The target, a TNase-like domain-containing protein from Caulobacterales: MTMLAILSAGIIACTAPNVHDGDTLRCGKTSIRLFGVDAPEVRRGKTPAEPLAYDARDLLVSLTRERVGCRVVDQDRYGRQVARCWSSASPDLNAAMIRSGLATEWRAYSKGAYTEAQAEAKAAGRGAWAPGAAPRKAR

The starting design, a 68-residue minibinder: DEEENKRLKKIIEEYKQEYFKADKKEQKIIISKLIKILEKAQKKGNEEIMKELGDTFLDIYDFEEANN

The binder laid its second and third helices across a set of target strands and nearby loops. There the target offered nonpolar side chains (L7, I11, W86), several arginines (R67, R71, R84) and a loop carrying P91 and D92. All structures and effects described here were computed, not measured. Each candidate was compared with its parent sequence, the best design up to that point.

## Candidate 1: I35T and G54M

In the binder, I35 on helix 2 rested against target I11, and G54 on helix 3 made a backbone hydrogen bond with target W86. Together, the substitutions made predicted binding far worse.

The binder shifted: T35 only grazed the target, M54 pressed on target R67, V68 and W86, and binder Q42 lost target R84. Added bulk at the close-fitting glycine may have displaced the helix, though neither substitution was tried alone.

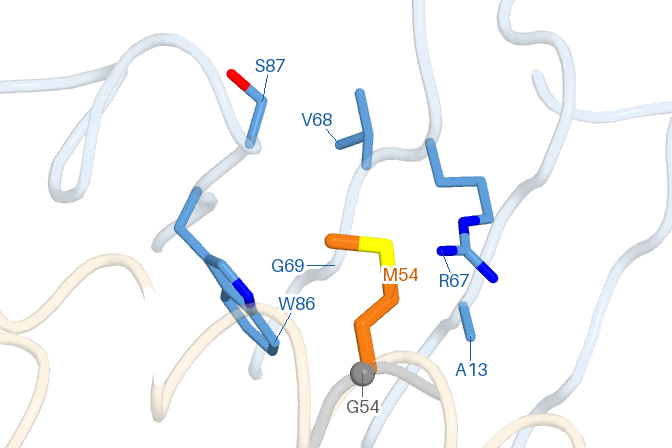
G54M with the old binder overlaid on the new pose, showing the old residue in gray, the new in orange, and target residues including R67, V68 and W86 in blue. These views use one predicted model apiece and draw its polar contacts as dashes; the discussion ignores those that don't recur across predictions.

## Candidate 2: E64V

E64, late in binder helix 3, just brushed target L7. With E64V, the binder's predicted hold tightened.

V64 made no lasting target contact, and binder E47 slipped off target P91, so the contacts did not explain the gain. E64V entered the parent sequence.

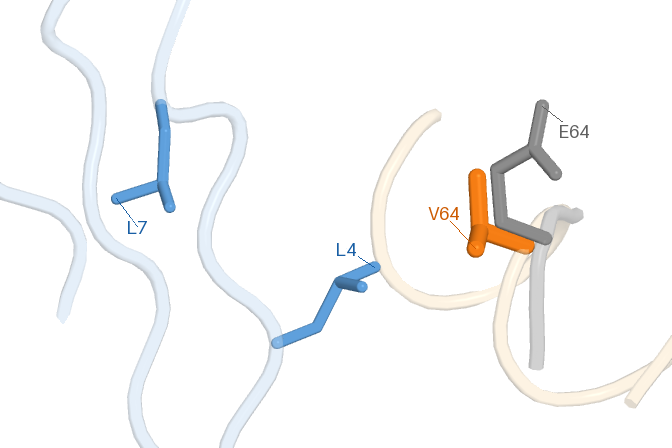
E64V near target L4 and L7.

## Candidate 3: E39Y and M50H

Binder E39 on helix 2 lay against target R71, and M50 on helix 3 against P91 and D92. With both replaced, the binder ended up binding far worse in the prediction.

The complex could not be modelled reliably. Losing either an acid beside arginine or methionine's flexible packing on the loop could have been responsible.

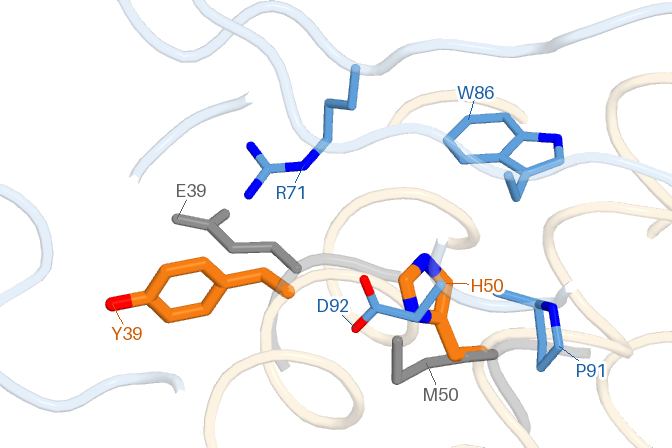
M50H and E39Y with target R71, W86, P91 and D92.

## Candidate 4: Q42Y and E47D

Q42 on binder helix 2 hydrogen-bonded to target R71 and leaned on R84. E47 on helix 3 formed a salt bridge with target R99 but sat near the like-charged D92. The computed outcome was a large loss of engagement.

No dependable binding arrangement emerged. Tyrosine may have been too bulky, or aspartate too short to reach R99.

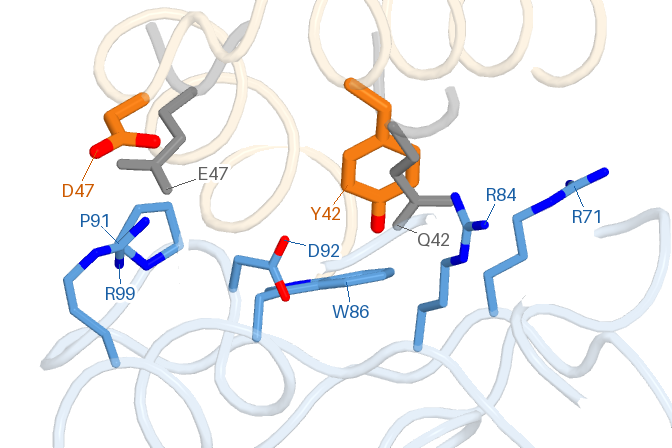
Q42Y and E47D with target R71, R84, D92 and R99.

## Candidate 5: Q42S

Here binder Q42, the partner of target R71 and R84, changed alone. Modelling placed Q42S far below the parent sequence.

The binder's position became uncertain. Serine is polar too, which suggested that glutamine's reach mattered as well as its ability to hydrogen-bond.

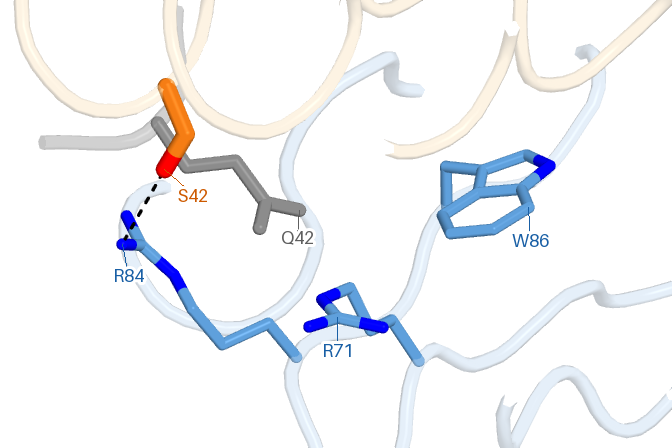
Q42S beside target R71, R84 and W86.

## Candidate 6: F57D

F57 on binder helix 3 nestled against target I11 and W86. Predicted affinity for the F57D variant fell steeply.

There was no trustworthy complex to inspect, but a small, charged aspartate probably left this hydrophobic patch unfilled and would have been costly to bury.

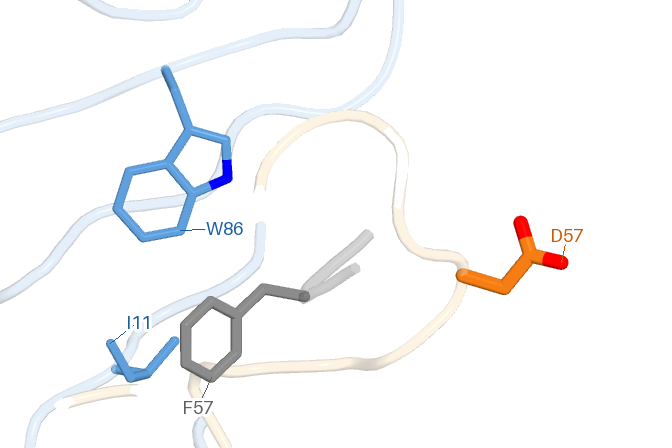
F57D, overlaid on the earlier design's pose, with target I11 and W86.

## Candidate 7: K51D

K51 on binder helix 3 touched target P91. Substituting aspartate made modelled binding much weaker.

The prediction settled on no clear placement. Aspartate lacks lysine's long hydrocarbon stem for packing against proline, and its charge may have been unwelcome near target D92.

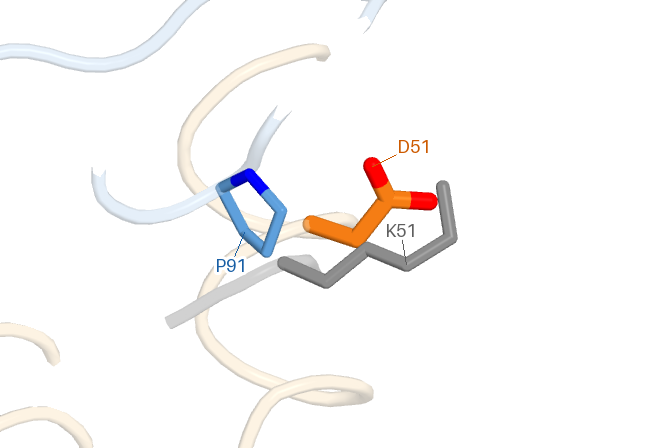
K51D next to target P91.

## Candidate 8: L38K and Y61I

L38 on binder helix 2 contacted target R71 and W86, while Y61 on helix 3 touched A13 and R67 and hydrogen-bonded to T15. With both substitutions, the computed hold loosened greatly.

The new contacts could not be established. Lysine might have repelled R71, and isoleucine lacks tyrosine's ring and hydroxyl, so either could have hurt.

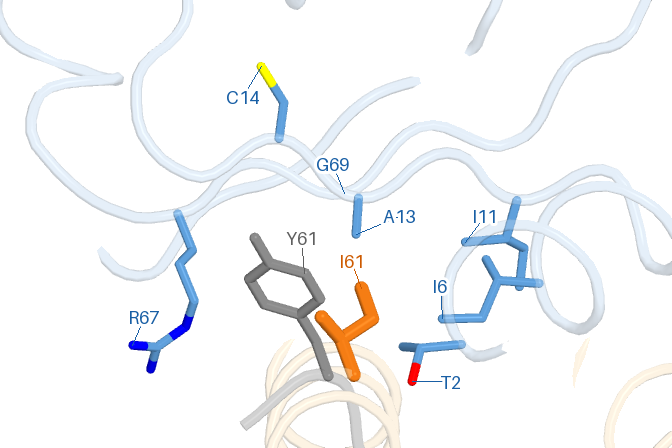
Y61I among target residues including A13, C14 and R67.

## Candidate 9: I35L

Binder I35, resting on target I11, was exchanged for its isomer leucine. The candidate was predicted to bind about as well as before.

L35 kept I11 and also reached target R71, suggesting that the position tolerated a different hydrophobic shape. The parent sequence stayed as it was.

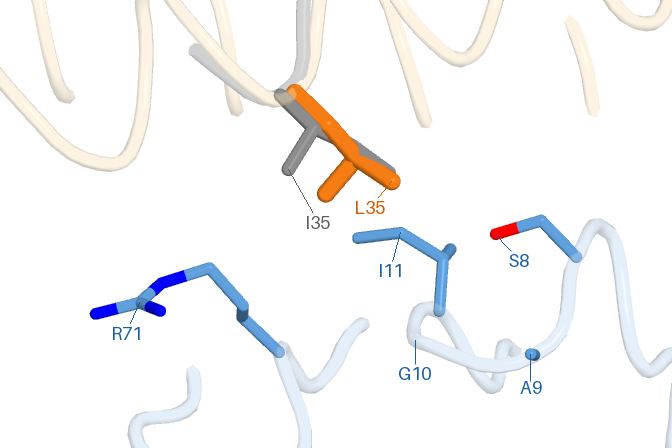
I35L with target A9, I11 and R71.

## Candidate 10: I35Y and E65S

Binder I35 touched target I11, whereas E65, near the end of helix 3, had no consistent partner. The modelled result of replacing both was a large loss in binding.

No convincing complex was found. Crowding by tyrosine seemed the likelier cause, though E65S could not be excluded.

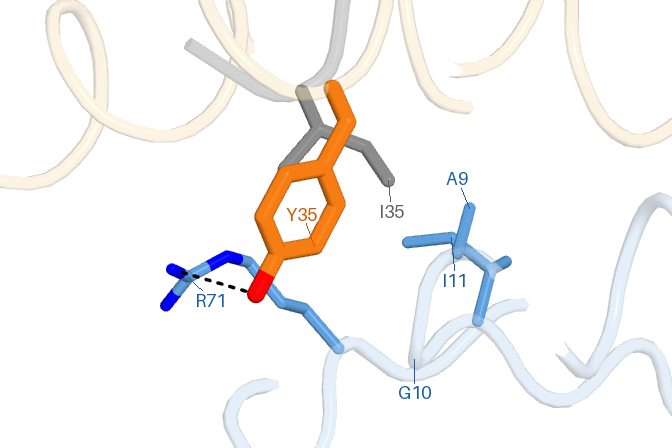
I35Y near target A9, G10, I11 and R71.

## Candidate 11: M50E

Binder M50 lay against target P91 and D92. The prediction ranked M50E far beneath the parent sequence.

E50 gave up that packing and put a negative charge beside D92. Repulsion probably compounded the loss of nonpolar contact.

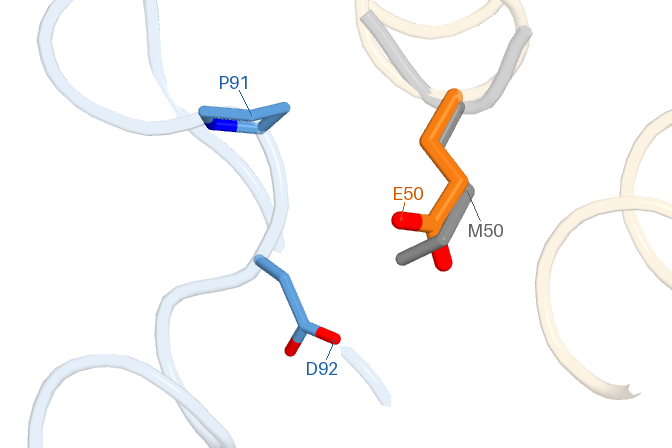
M50E beside target P91 and D92.

## Candidate 12: D62N

D62 on binder helix 3 sat against target R67 in a salt bridge. Expected affinity for D62N dropped sharply.

N62 still hydrogen-bonded to R67, but the charge pairing was gone, as was the bond from binder Y61 to target T15. Because asparagine nearly matches aspartate in shape, the charge appeared to be what counted.

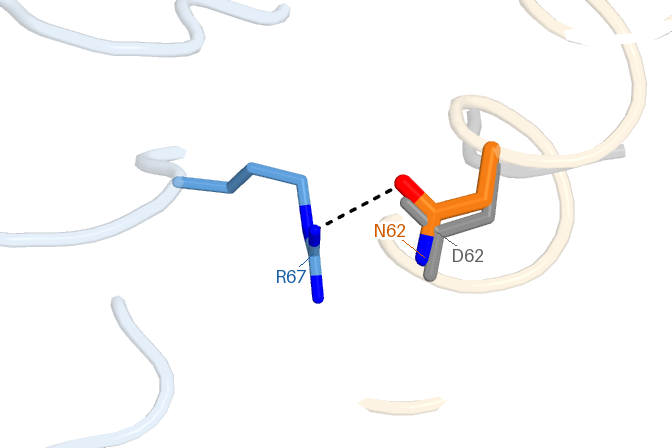
D62N with target R67.

## Candidate 13: L58H

L58 on binder helix 3 contacted target R67, W86 and S87. Histidine made little difference to predicted binding.

H58 stayed against R67 and added a backbone hydrogen bond to it. Elsewhere, binder E47 gained target P91 and F57 gained L7, while binder G54 and Y61 lost hydrogen bonds to W86 and T15. These changes may have cancelled out, and L58H was not kept.

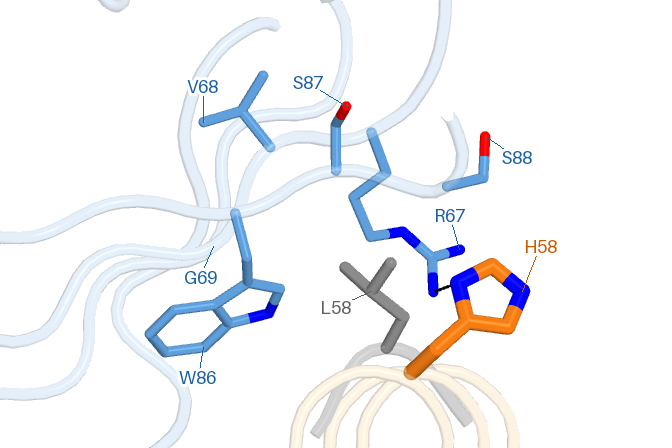
L58H among target R67, W86, S87 and S88.

## Candidate 14: I35A and E47L

Binder I35 met target I11, and E47 paired with target R99 while lying close to D92. With these substitutions, the modelled grip tightened.

A35 still touched I11, and L47 only skimmed P91 and D92. Earlier in helix 2, binder K28 gained packing and a backbone hydrogen bond with target S8, and I31 reached target L7. Alanine may have let the helix settle closer, and removing repulsion from D92 may have outweighed the lost salt bridge. Their contributions could not be separated, and both joined E64V in the parent sequence.

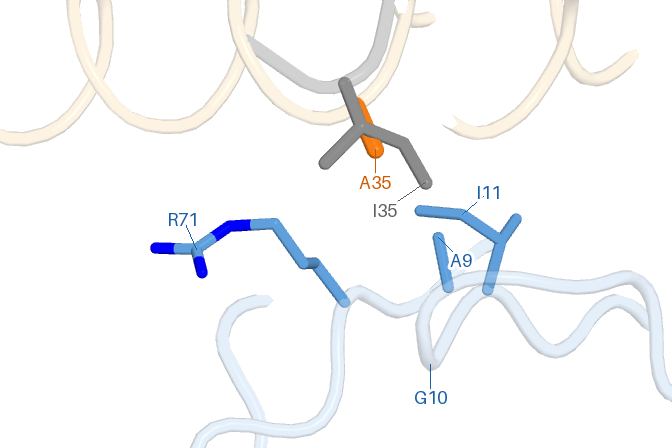
I35A with target A9, G10, I11 and R71.

## Candidate 15: L38F and L47M

Binder L38 fitted against target R71 and W86, while L47 lightly touched P91 and D92. This candidate ended up with much poorer predicted binding.

F38 kept W86 but lost R71, and M47 remained marginal. Binder Q42 also lost its backbone hydrogen bond to target R84, and L58 lost target S88. The larger ring plausibly disturbed the fit, though it was not tested alone.

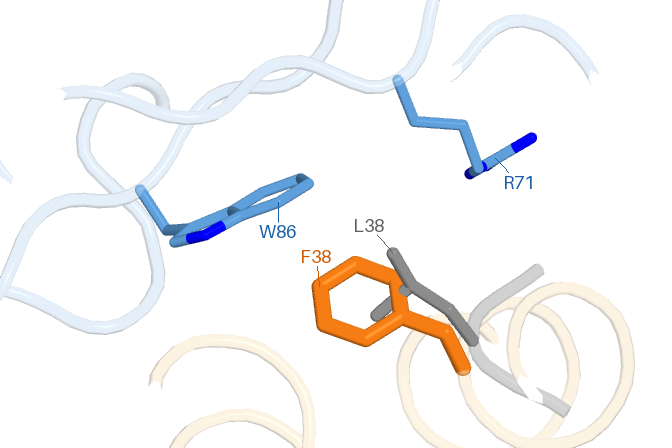
L38F beside target R71 and W86.

## Candidate 16: S32P and E39Q

On binder helix 2, S32 grazed target S8 and A9, and E39 lay along R71. Computed engagement was essentially unchanged.

P32 rested on A9 and Q39 retained R71, while binder K28 and I31 lost packing with target S8 and I11, respectively. The charge at position 39 therefore seemed dispensable, at least in this pairing. Neither substitution was carried forward.

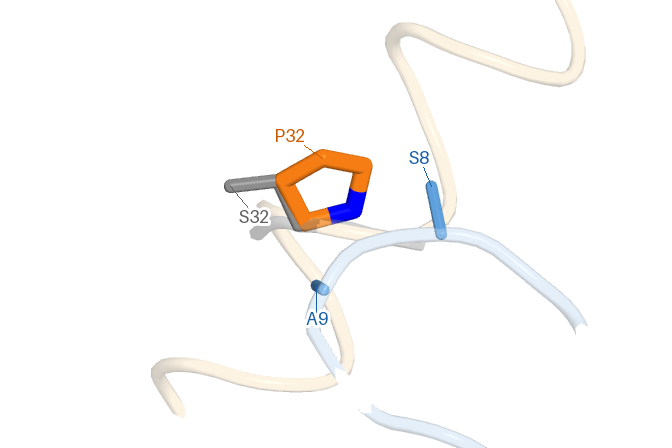
S32P near target S8 and A9.

## Candidate 17: L47F and K51H

Binder L47 skirted target P91 and D92, and K51 leaned on P91. In predicted binding, the double substitution landed far below the parent sequence.

Both new rings contacted P91, but binder L58 lost target S87 and S88. Accommodating them at the loop may have compromised packing farther along helix 3.

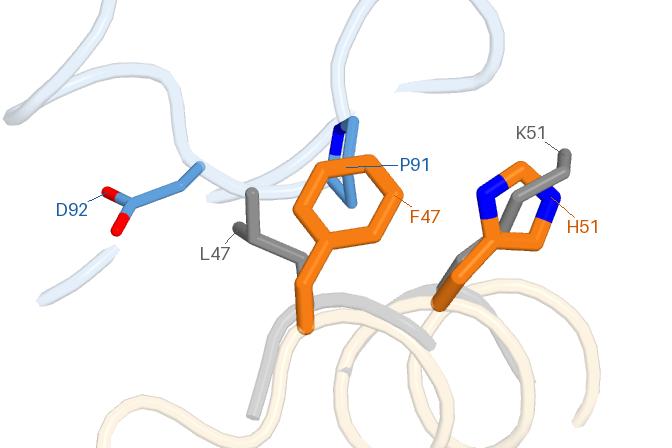
L47F and K51H with target P91 and D92.

## Candidate 18: M50F and K51H

Binder M50 touched target D92, next to the contact between K51 and target P91. Predicted affinity for this variant went down steeply.

The binder could not be placed with confidence. Rigid rings may have suited this loop less than flexible chains, but neither substitution was isolated.

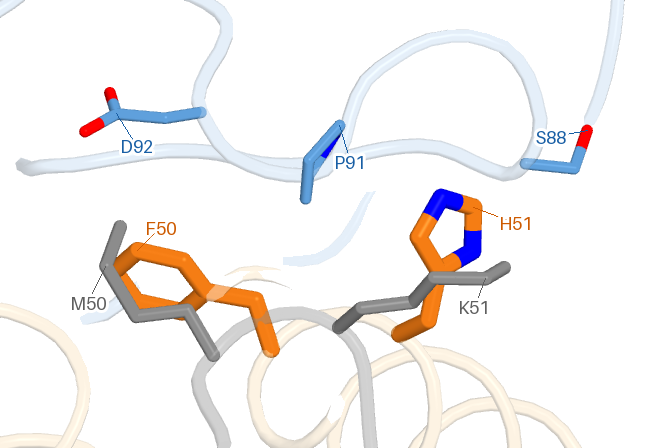
M50F and K51H with target S88, P91 and D92.

## The resulting design

Candidate 14 ranked highest, carrying I35A, E47L and E64V: DEEENKRLKKIIEEYKQEYFKADKKEQKIIISKLAKILEKAQKKGNLEIMKELGDTFLDIYDFVEANN

Its predicted binding was far better than that of the starting design, and its interface was modelled with confidence.

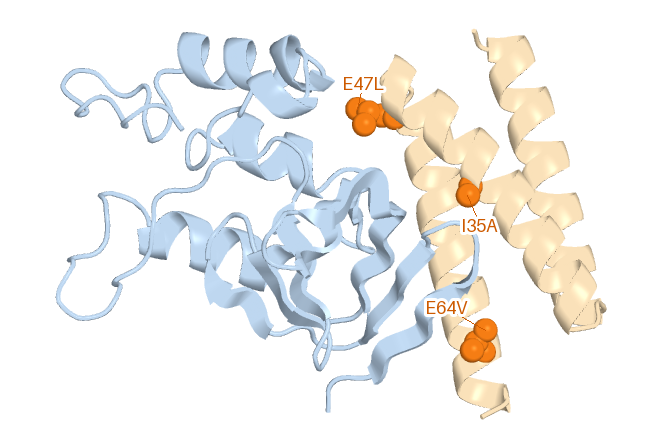
The whole final complex, with the target pale blue, the binder pale orange, and the side chains from I35A, E47L and E64V as orange spheres.

## What this target wants

The predictions favored a hydrophobic center, with binder L38 and F57 against target W86 and F57 also covering I11. Around it, they favored a long polar side chain at binder Q42 for target R71 and R84, a negative charge at D62 for R67, and flexible chains at M50 and K51 for the P91 and D92 loop. Binder G54 and Y61 also looked worth preserving, though, like L38, they changed only in pairs.

The best combination had alanine at binder position 35 and nonpolar residues replacing the glutamates at 47 and 64, while positions 32, 39 and 58 allowed some variation. The predictions argued most directly against acids at 50, 51 or 57, shortening Q42 and neutralizing D62. Less certainly, they disfavored bulk at 54 and new aromatic rings at 35, 38, 42 or the positions facing the target's P91 loop.